# A nanobody against a DUF2513 protein

Our target is a DUF2513 domain-containing protein from Salibacterium, and the sequence here may be just one domain of it. The site is mostly helical, with some adjoining loops, and it mixes charged and nonpolar side chains.

Here is the target: MNRELTRELLLLVDAVADGLLSFDLTEVTQIYLPDEDSATIDVHIDRIAESGLLQMKHDRVVGLSSAGREFLS

And here is our starting nanobody: QVQLVESGGGLVRPGGSLRLSCAASGSTSGALIAGWYRQAPGKQRELVARIDSGGSTNYADSVKGRFTISRDNAKNAVYLQMNSLKPEDTAVYYCNALYKDGGIQRYWGQGTQVTVSS

Modelled complex:
Amino acid sequence: MNRELTRELLLLVDAVADGLLSFDLTEVTQIYLPDEDSATIDVHIDRIAESGLLQMKHDRVVGLSSAGREFLS
Amino acid sequence: QVQLVESGGGLVRPGGSLRLSCAASGSTSGALIAGWYRQAPGKQRELVARIDSGGSTNYADSVKGRFTISRDNAKNAVYLQMNSLKPEDTAVYYCNALYKDGGIQRYWGQGTQVTVSS
């Protein structure tokens, strides 16, 4: 897992989650990171989710988990 | 790299208005997401208003209808128009922005004091 890209995606999640109830992270990265390689982004999203760094409600992101926030600190 | 500087704070009477400005320097592009946060003594910092690169906005319930966030991409600036100010709006207001300059970075300004008092 690329630690730098992981950190960047978690910062994006943290910024977007403020004031939002839930969102699709793939969609958010398409909006805010349109020049990034989508296959690379998708792999990292999957790894971030599998690593338990996101707080999820059903299939949508609602913020960072405790582990995700710890990763940023 | 990017520096954010707030201005426009001050002392105002209840019912008055203030306009906060956040100027960014050192950036090559506009912010992906920019916003205003505030922190009153003894309270946690809270989001007040947010605007993204596409112009989509979000507001805290306590300020809806009274505060308006806007941006000027040509000046690389973000503004918060605060109308109908209440004593409860007293806080230090912070600008925050997320940039993509080779990597994603989140920046904070130093804060500007807003005091609403009779």

Every structure and binding effect we discuss is computed, and none is an experimental result. Numbering runs sequentially along each chain, without an antibody scheme. Each step modifies the current lead; the residues we change are the nanobody's, and the partners they touch are the target's.

## CDR1 and CDR2 around the target's Val16 and Tyr32

We begin with I33D, R50Y, S53F and K100E. Ile33 rests against the target's Tyr32, Arg50 hydrogen-bonds to the backbone of Ala15, Val16 and Asp18, Ser53 has no steady partner, and Lys100 forms a salt bridge with Glu36. The variant is predicted to bind far worse, and it cannot be placed reliably. Adding acids near an acidic site may contribute, but we cannot separate the changes.

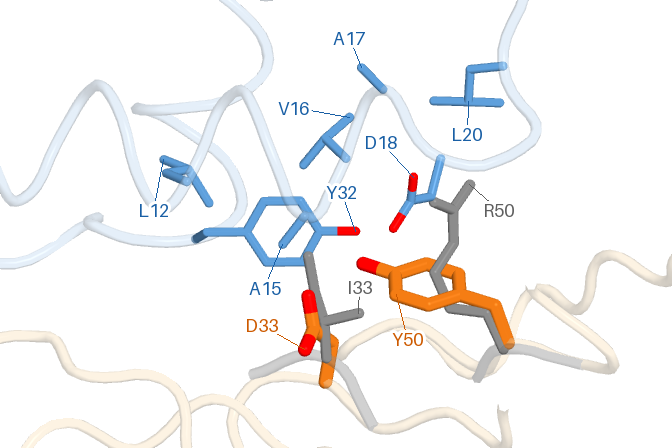
R50Y and I33D are overlaid on the earlier pose near the target's Val16, Asp18 and Tyr32, with old side chains gray, new ones orange and target residues blue. These views use one predicted model apiece and draw its polar contacts as dashes; the text goes by what most predictions agree on, which may be fewer bonds.

Now take I33V alone, at that same Tyr32 contact. This is expected to reduce affinity. No dependable pose emerges, though valine may simply be too short.

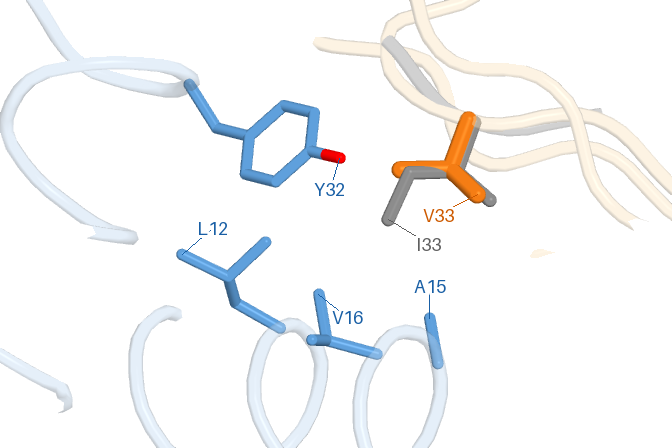
I33V appears with the target's Leu12, Ala15, Val16 and Tyr32.

Next come R50K and I104M. Arg50 holds the target's backbone, while Ile104 touches Glu8, Leu11 and Leu33 and makes a backbone hydrogen bond to Glu8. The pair is computed to be favorable and becomes the current lead. Lys50 keeps the backbone bonds, Met104 bonds to Arg7 and trades Leu33 for Leu12, and Lys100 switches its salt bridge to Glu8. Lysine's compact charged tip may suit the backbone carbonyls, but either change could be responsible.

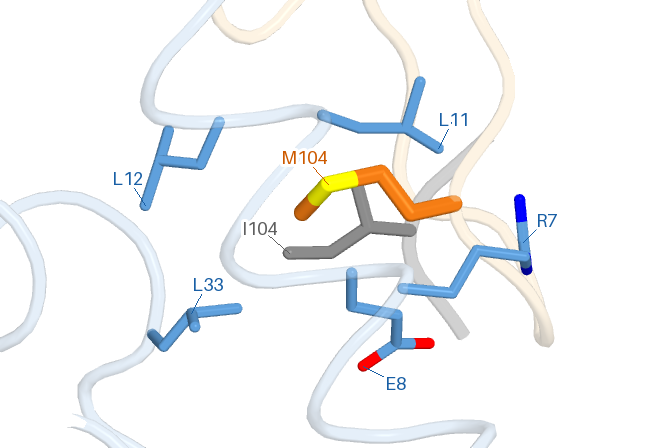
I104M is shown among the target's Arg7, Glu8, Leu11, Leu12 and Leu33.

## The charged helix and the Asp18 loop

We combine K50R, M104L, Q105R and R106A. Lys50 holds the backbone, Met104 lies against Glu8, Leu11 and Leu12, Gln105 grazes Arg7, and Arg106 pairs with Asp14 and Asp18. The result is inferior by the score. Arg105 gains a salt bridge to Glu4, close to the positive Arg7, but Arg50 bonds only to Val16 and Ala106 cannot pair with the aspartates. Those losses probably outweigh the gain.

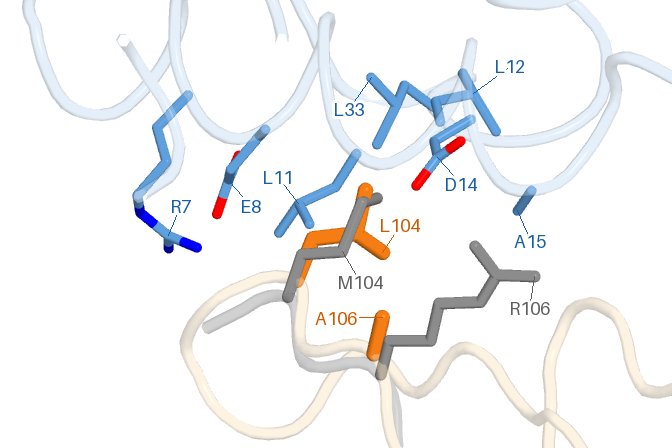
M104L and R106A appear near the target's Glu8, Leu11 and Asp14.

What about S53E and N58S? Ser53 only brushes Tyr32, and Asn58 only brushes Gly19. By the model, this design is less likely to bind. Glu53 finds no partner and Ser58 grazes Asp18, while the nanobody's Tyr37 and Lys50 lose their hydrogen bonds to Asp18. The cost may therefore be indirect.

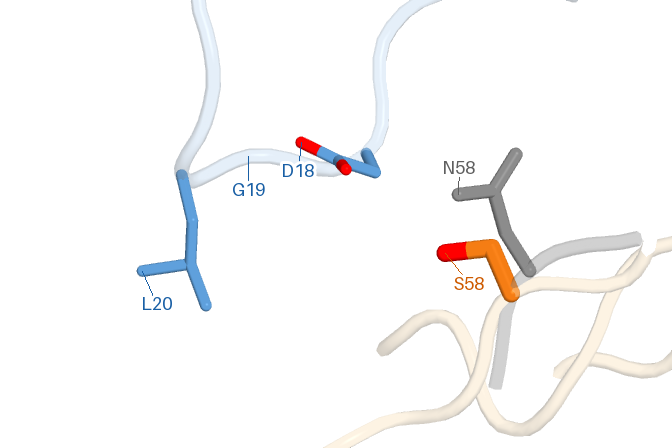
N58S sits beside the target's Asp18, Gly19 and Leu20.

With G103R, we replace a CDR3 glycine that hardly reaches Glu8. The change is expected to enhance affinity, and we carry it forward. Arg103 forms a salt bridge with Glu4 and lies along Arg7. The new attraction apparently outweighs having a like charge nearby.

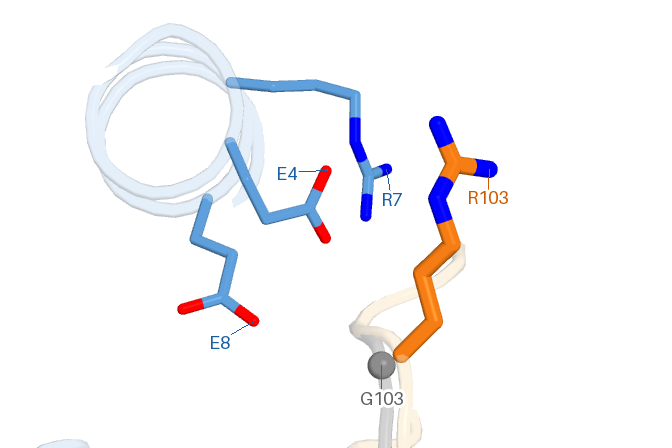
G103R is drawn with the target's Glu4, Arg7 and Glu8.

## The nonpolar patch and its borders

This step brings L32V, I33L, K50R and N58S. The nanobody's Leu32 touches the target's Tyr32, Ile33 now covers Ala15, Val16 and Tyr32, Lys50 holds the backbone, and Asn58 skims Gly19 and Leu20. Predicted binding is far worse. Val32 keeps its contact, but the new leucine misses Tyr32, Arg50 lacks the bond to Asp18, and Ser58 has no steady partner. The nanobody's Leu98 also leaves Ala15, so several losses may be adding up.

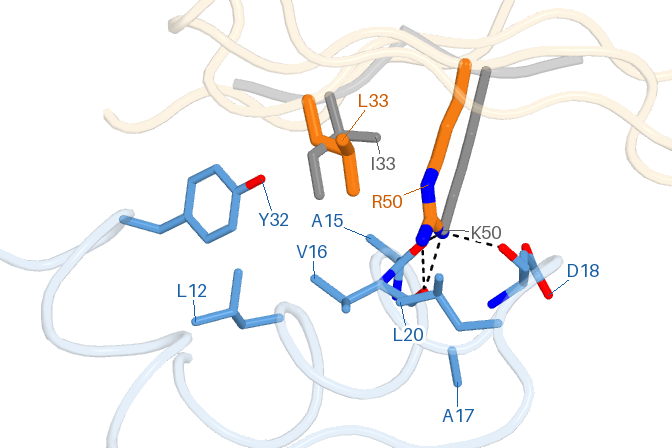
K50R and I33L appear with the target's Ala15, Val16, Asp18 and Tyr32.

L98P changes the CDR3 leucine that sits against Leu12 and Ala15. It is computed to be strongly unfavorable, with no trustworthy pose. Proline offers less nonpolar reach and might also distort the backbone.

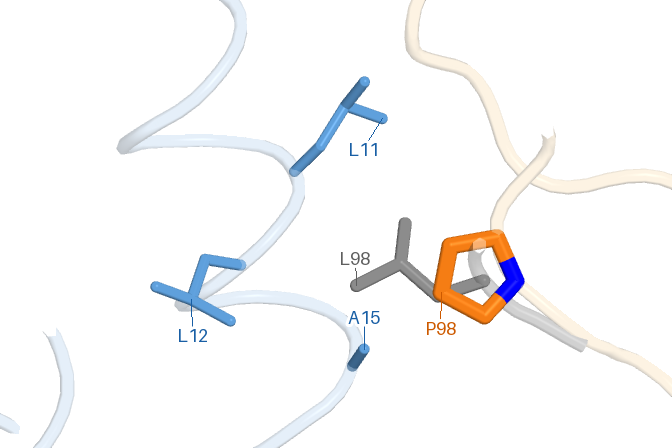
L98P is overlaid on the earlier pose beside the target's Leu11, Leu12 and Ala15.

Now we try L32V alone, where leucine meets the target's Tyr32. Predicted binding is essentially unchanged, and the current lead keeps its leucine. Valine still touches the ring, so the smaller side chain seems sufficient.

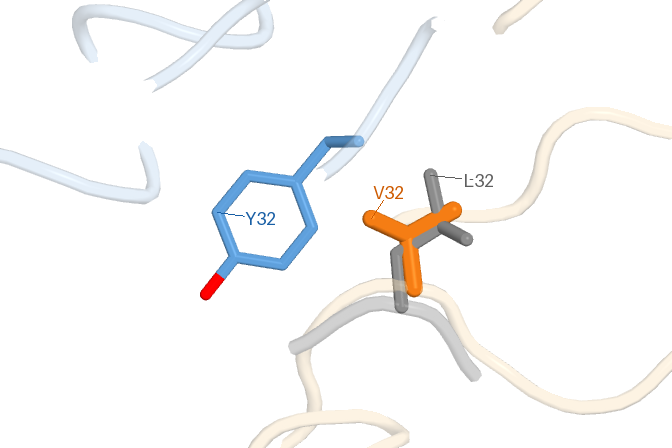
L32V faces the target's Tyr32.

Consider R103S with R106Q. Arg103 pairs with Glu4, and Arg106 with Asp14 and Asp18. This variant is far inferior by the score. Ser103 merely grazes Glu8 and Gln106 grazes Asp14; the pose shifts, and Leu32 leaves the target's Tyr32. Together, those salt bridges probably help orient the nanobody.

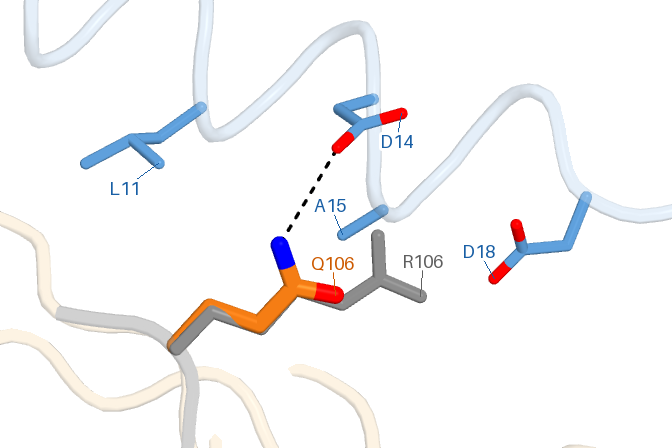
R106Q is shown with the target's Leu11, Asp14, Ala15 and Asp18.

D52E lengthens a CDR2 aspartate that both hydrogen-bonds to Tyr32 and rests against it. We get a design predicted to bind worse. Glu52 retains the hydrogen bond without the packing, which suggests that length matters even when charge is preserved.

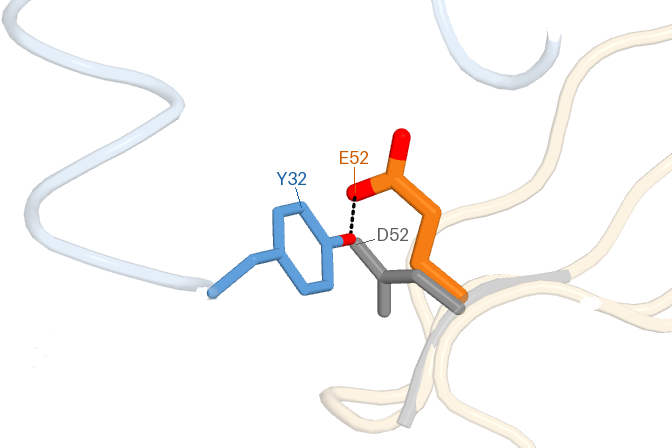
D52E appears beside the target's Tyr32.

L32F puts an aromatic ring where leucine touches Tyr32. The computed effect is unfavorable. Phe32 still meets the tyrosine, but the nanobody's Lys100 loses contact with the target's Leu33. Extra bulk may nudge the interface, though the contacts do not show how.

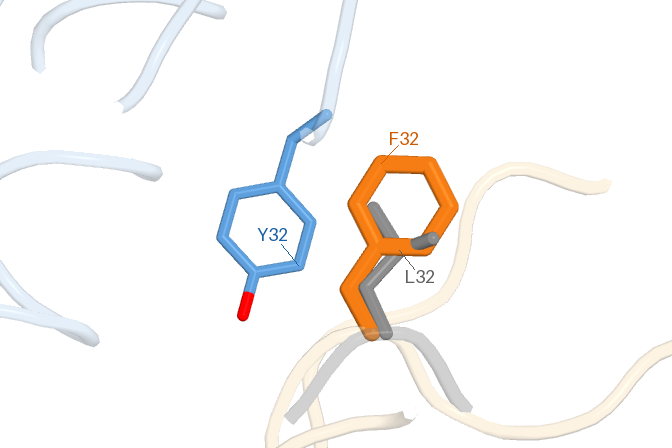
L32F is drawn next to the target's Tyr32.

We return to I33V, this time with isoleucine touching Ala15, Val16 and Tyr32. Again it is expected to reduce affinity. Valine keeps Ala15 and Tyr32 but misses Val16, so isoleucine's extra carbon probably fills useful space.

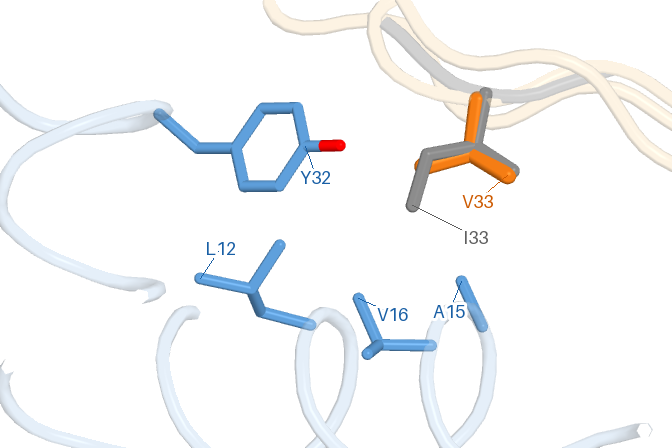
I33V is shown near the target's Ala15, Val16 and Tyr32.

L98F enlarges the residue lying on Leu12 and Ala15. The model finds binding much less likely. Phe98 touches Leu11 and Ala15, while Ile33 loses Val16 and Arg106 loses Ala15. The ring seems to crowd its neighbors out of position.

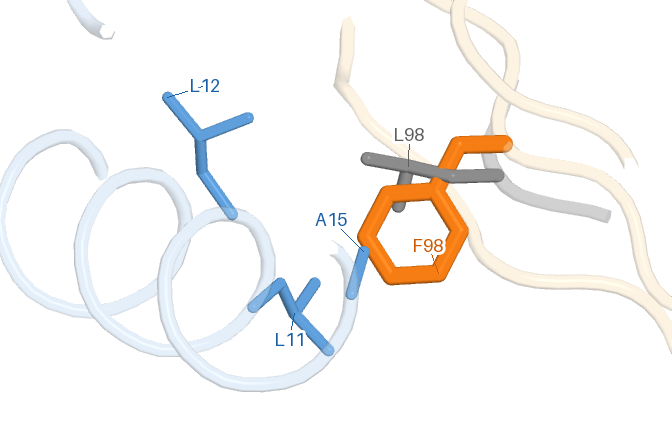
L98F sits among the target's Leu11, Leu12 and Ala15.

Next we make D52E, N58E, L98N and G102S. Asp52 bonds to Tyr32, Leu98 covers Leu12 and Ala15, Asn58 skims Gly19 and Leu20, and Gly102 skims Glu8. The set is predicted to bind far worse. Without a reliable pose, we can only suspect the polar residue at 98, the added acid, and D52E, which was unfavorable alone.

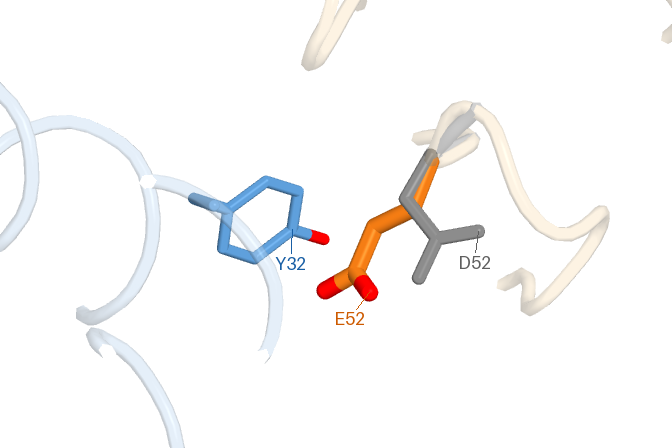
D52E is overlaid on the earlier pose near the target's Tyr32.

Another step joins L32F, I33Q, R103F and R106S. Leu32 and Ile33 share the target's Tyr32, Ile33 also covers Ala15 and Val16, and the arginines pair with Glu4, Asp14 and Asp18. This is expected to reduce affinity greatly. The placement is uncertain, but giving up nonpolar packing and complementary charge together is a plausible cause.

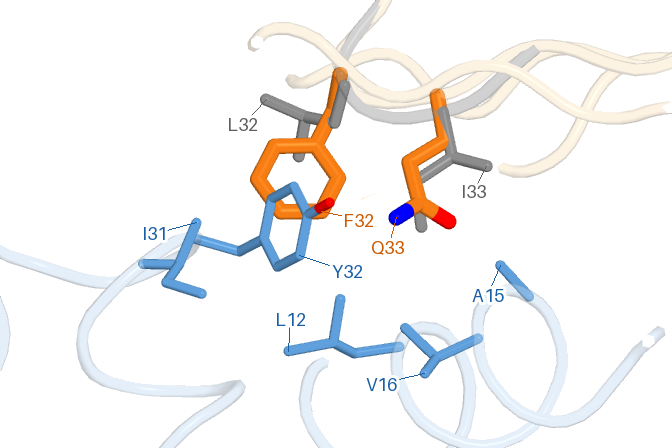
I33Q and L32F are overlaid on the earlier pose by the target's Ala15, Val16, Ile31 and Tyr32.

## CDR3 beside the target's Arg7

Here we have T28L, N58V, M104I and Q105N. Thr28 has no steady partner, Asn58 skims Gly19 and Leu20, Met104 bonds to Arg7 and touches Glu8 and Leu11, and Gln105 grazes Arg7 and Leu11. The combination is superior by the score and becomes the current lead.

Val58 settles against Gly19, and Asn105 hydrogen-bonds to Arg7. Ile104 adds a backbone bond to Glu8 and contact with the target's Leu33, while Leu28 remains without a partner. Elsewhere, Leu98 gains Leu11, Lys100 swaps Glu8 for Glu36, and Arg103 stops resting on Arg7. A closer fit may explain the result, but we cannot credit any single change.

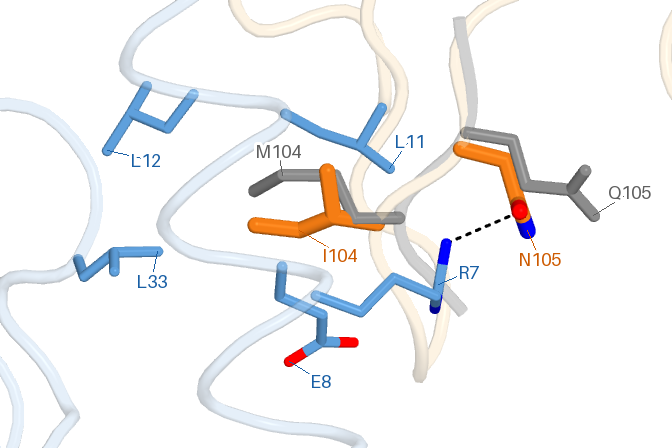
M104I and Q105N appear with the target's Arg7, Glu8, Leu11 and Leu33.

N105R then replaces the asparagine bonded to Arg7. The variant is predicted to bind worse. Arg105 only grazes Leu11, so the likely cost is the lost hydrogen bond, perhaps with repulsion from Arg7.

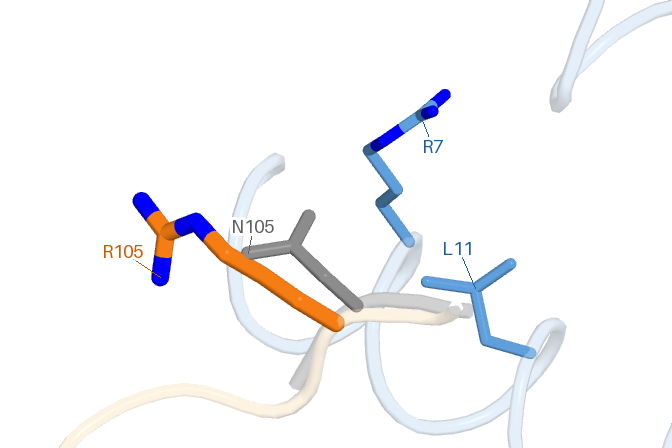
N105R is shown beside the target's Arg7 and Leu11.

## The whole interface

Our best design is the current lead from just before N105R. It carries T28L, R50K, N58V, G103R and Q105N, with position 104 back at its original isoleucine. It is predicted to bind far better than the start, and its interface is modelled with confidence.

Its sequence is: QVQLVESGGGLVRPGGSLRLSCAASGSLSGALIAGWYRQAPGKQRELVAKIDSGGSTVYADSVKGRFTISRDNAKNAVYLQMNSLKPEDTAVYYCNALYKDGRINRYWGQGTQVTVSS

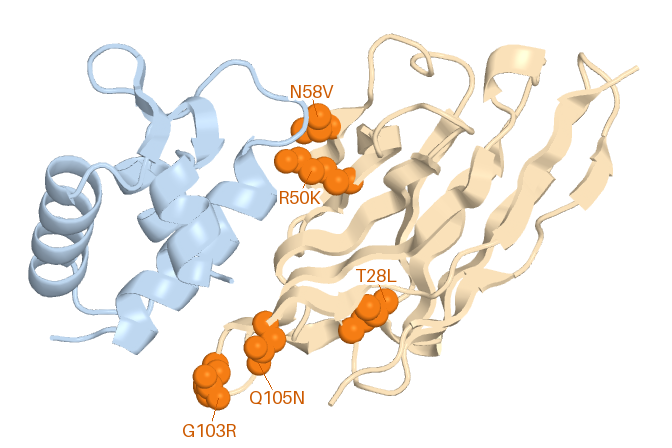
The whole complex shows the target in pale blue and the nanobody in pale orange, with side chains that differ from the start as orange spheres.

So what does this target want? The predictions favor closely fitted aliphatic side chains on its nonpolar patch: Ile33 on Ala15, Val16 and Tyr32, Leu98 on Leu11, Leu12 and Ala15, and isoleucine or methionine at 104 against Leu11. The target's Tyr32 is well served by the short Asp52, with leucine or valine at nanobody position 32.

Around that patch, they favor positive charges that reach specific partners: Arg103 to Glu4, Arg106 to Asp14 and Asp18, Lys100 to Glu36, and Lys50 to the backbone of Ala15, Val16 and Asp18. Framework Tyr37 and Leu47 also meet Asp18, Val58 rests on Gly19, and the neutral Asn105 suits Arg7.

They argue against shortening Ile33, lengthening Asp52, putting phenylalanine at 32 or 98 or proline at 98, and removing Arg103 and Arg106 together. Even on this acidic site, they do not favor an extra arginine at 105, beside the target's own positive charge.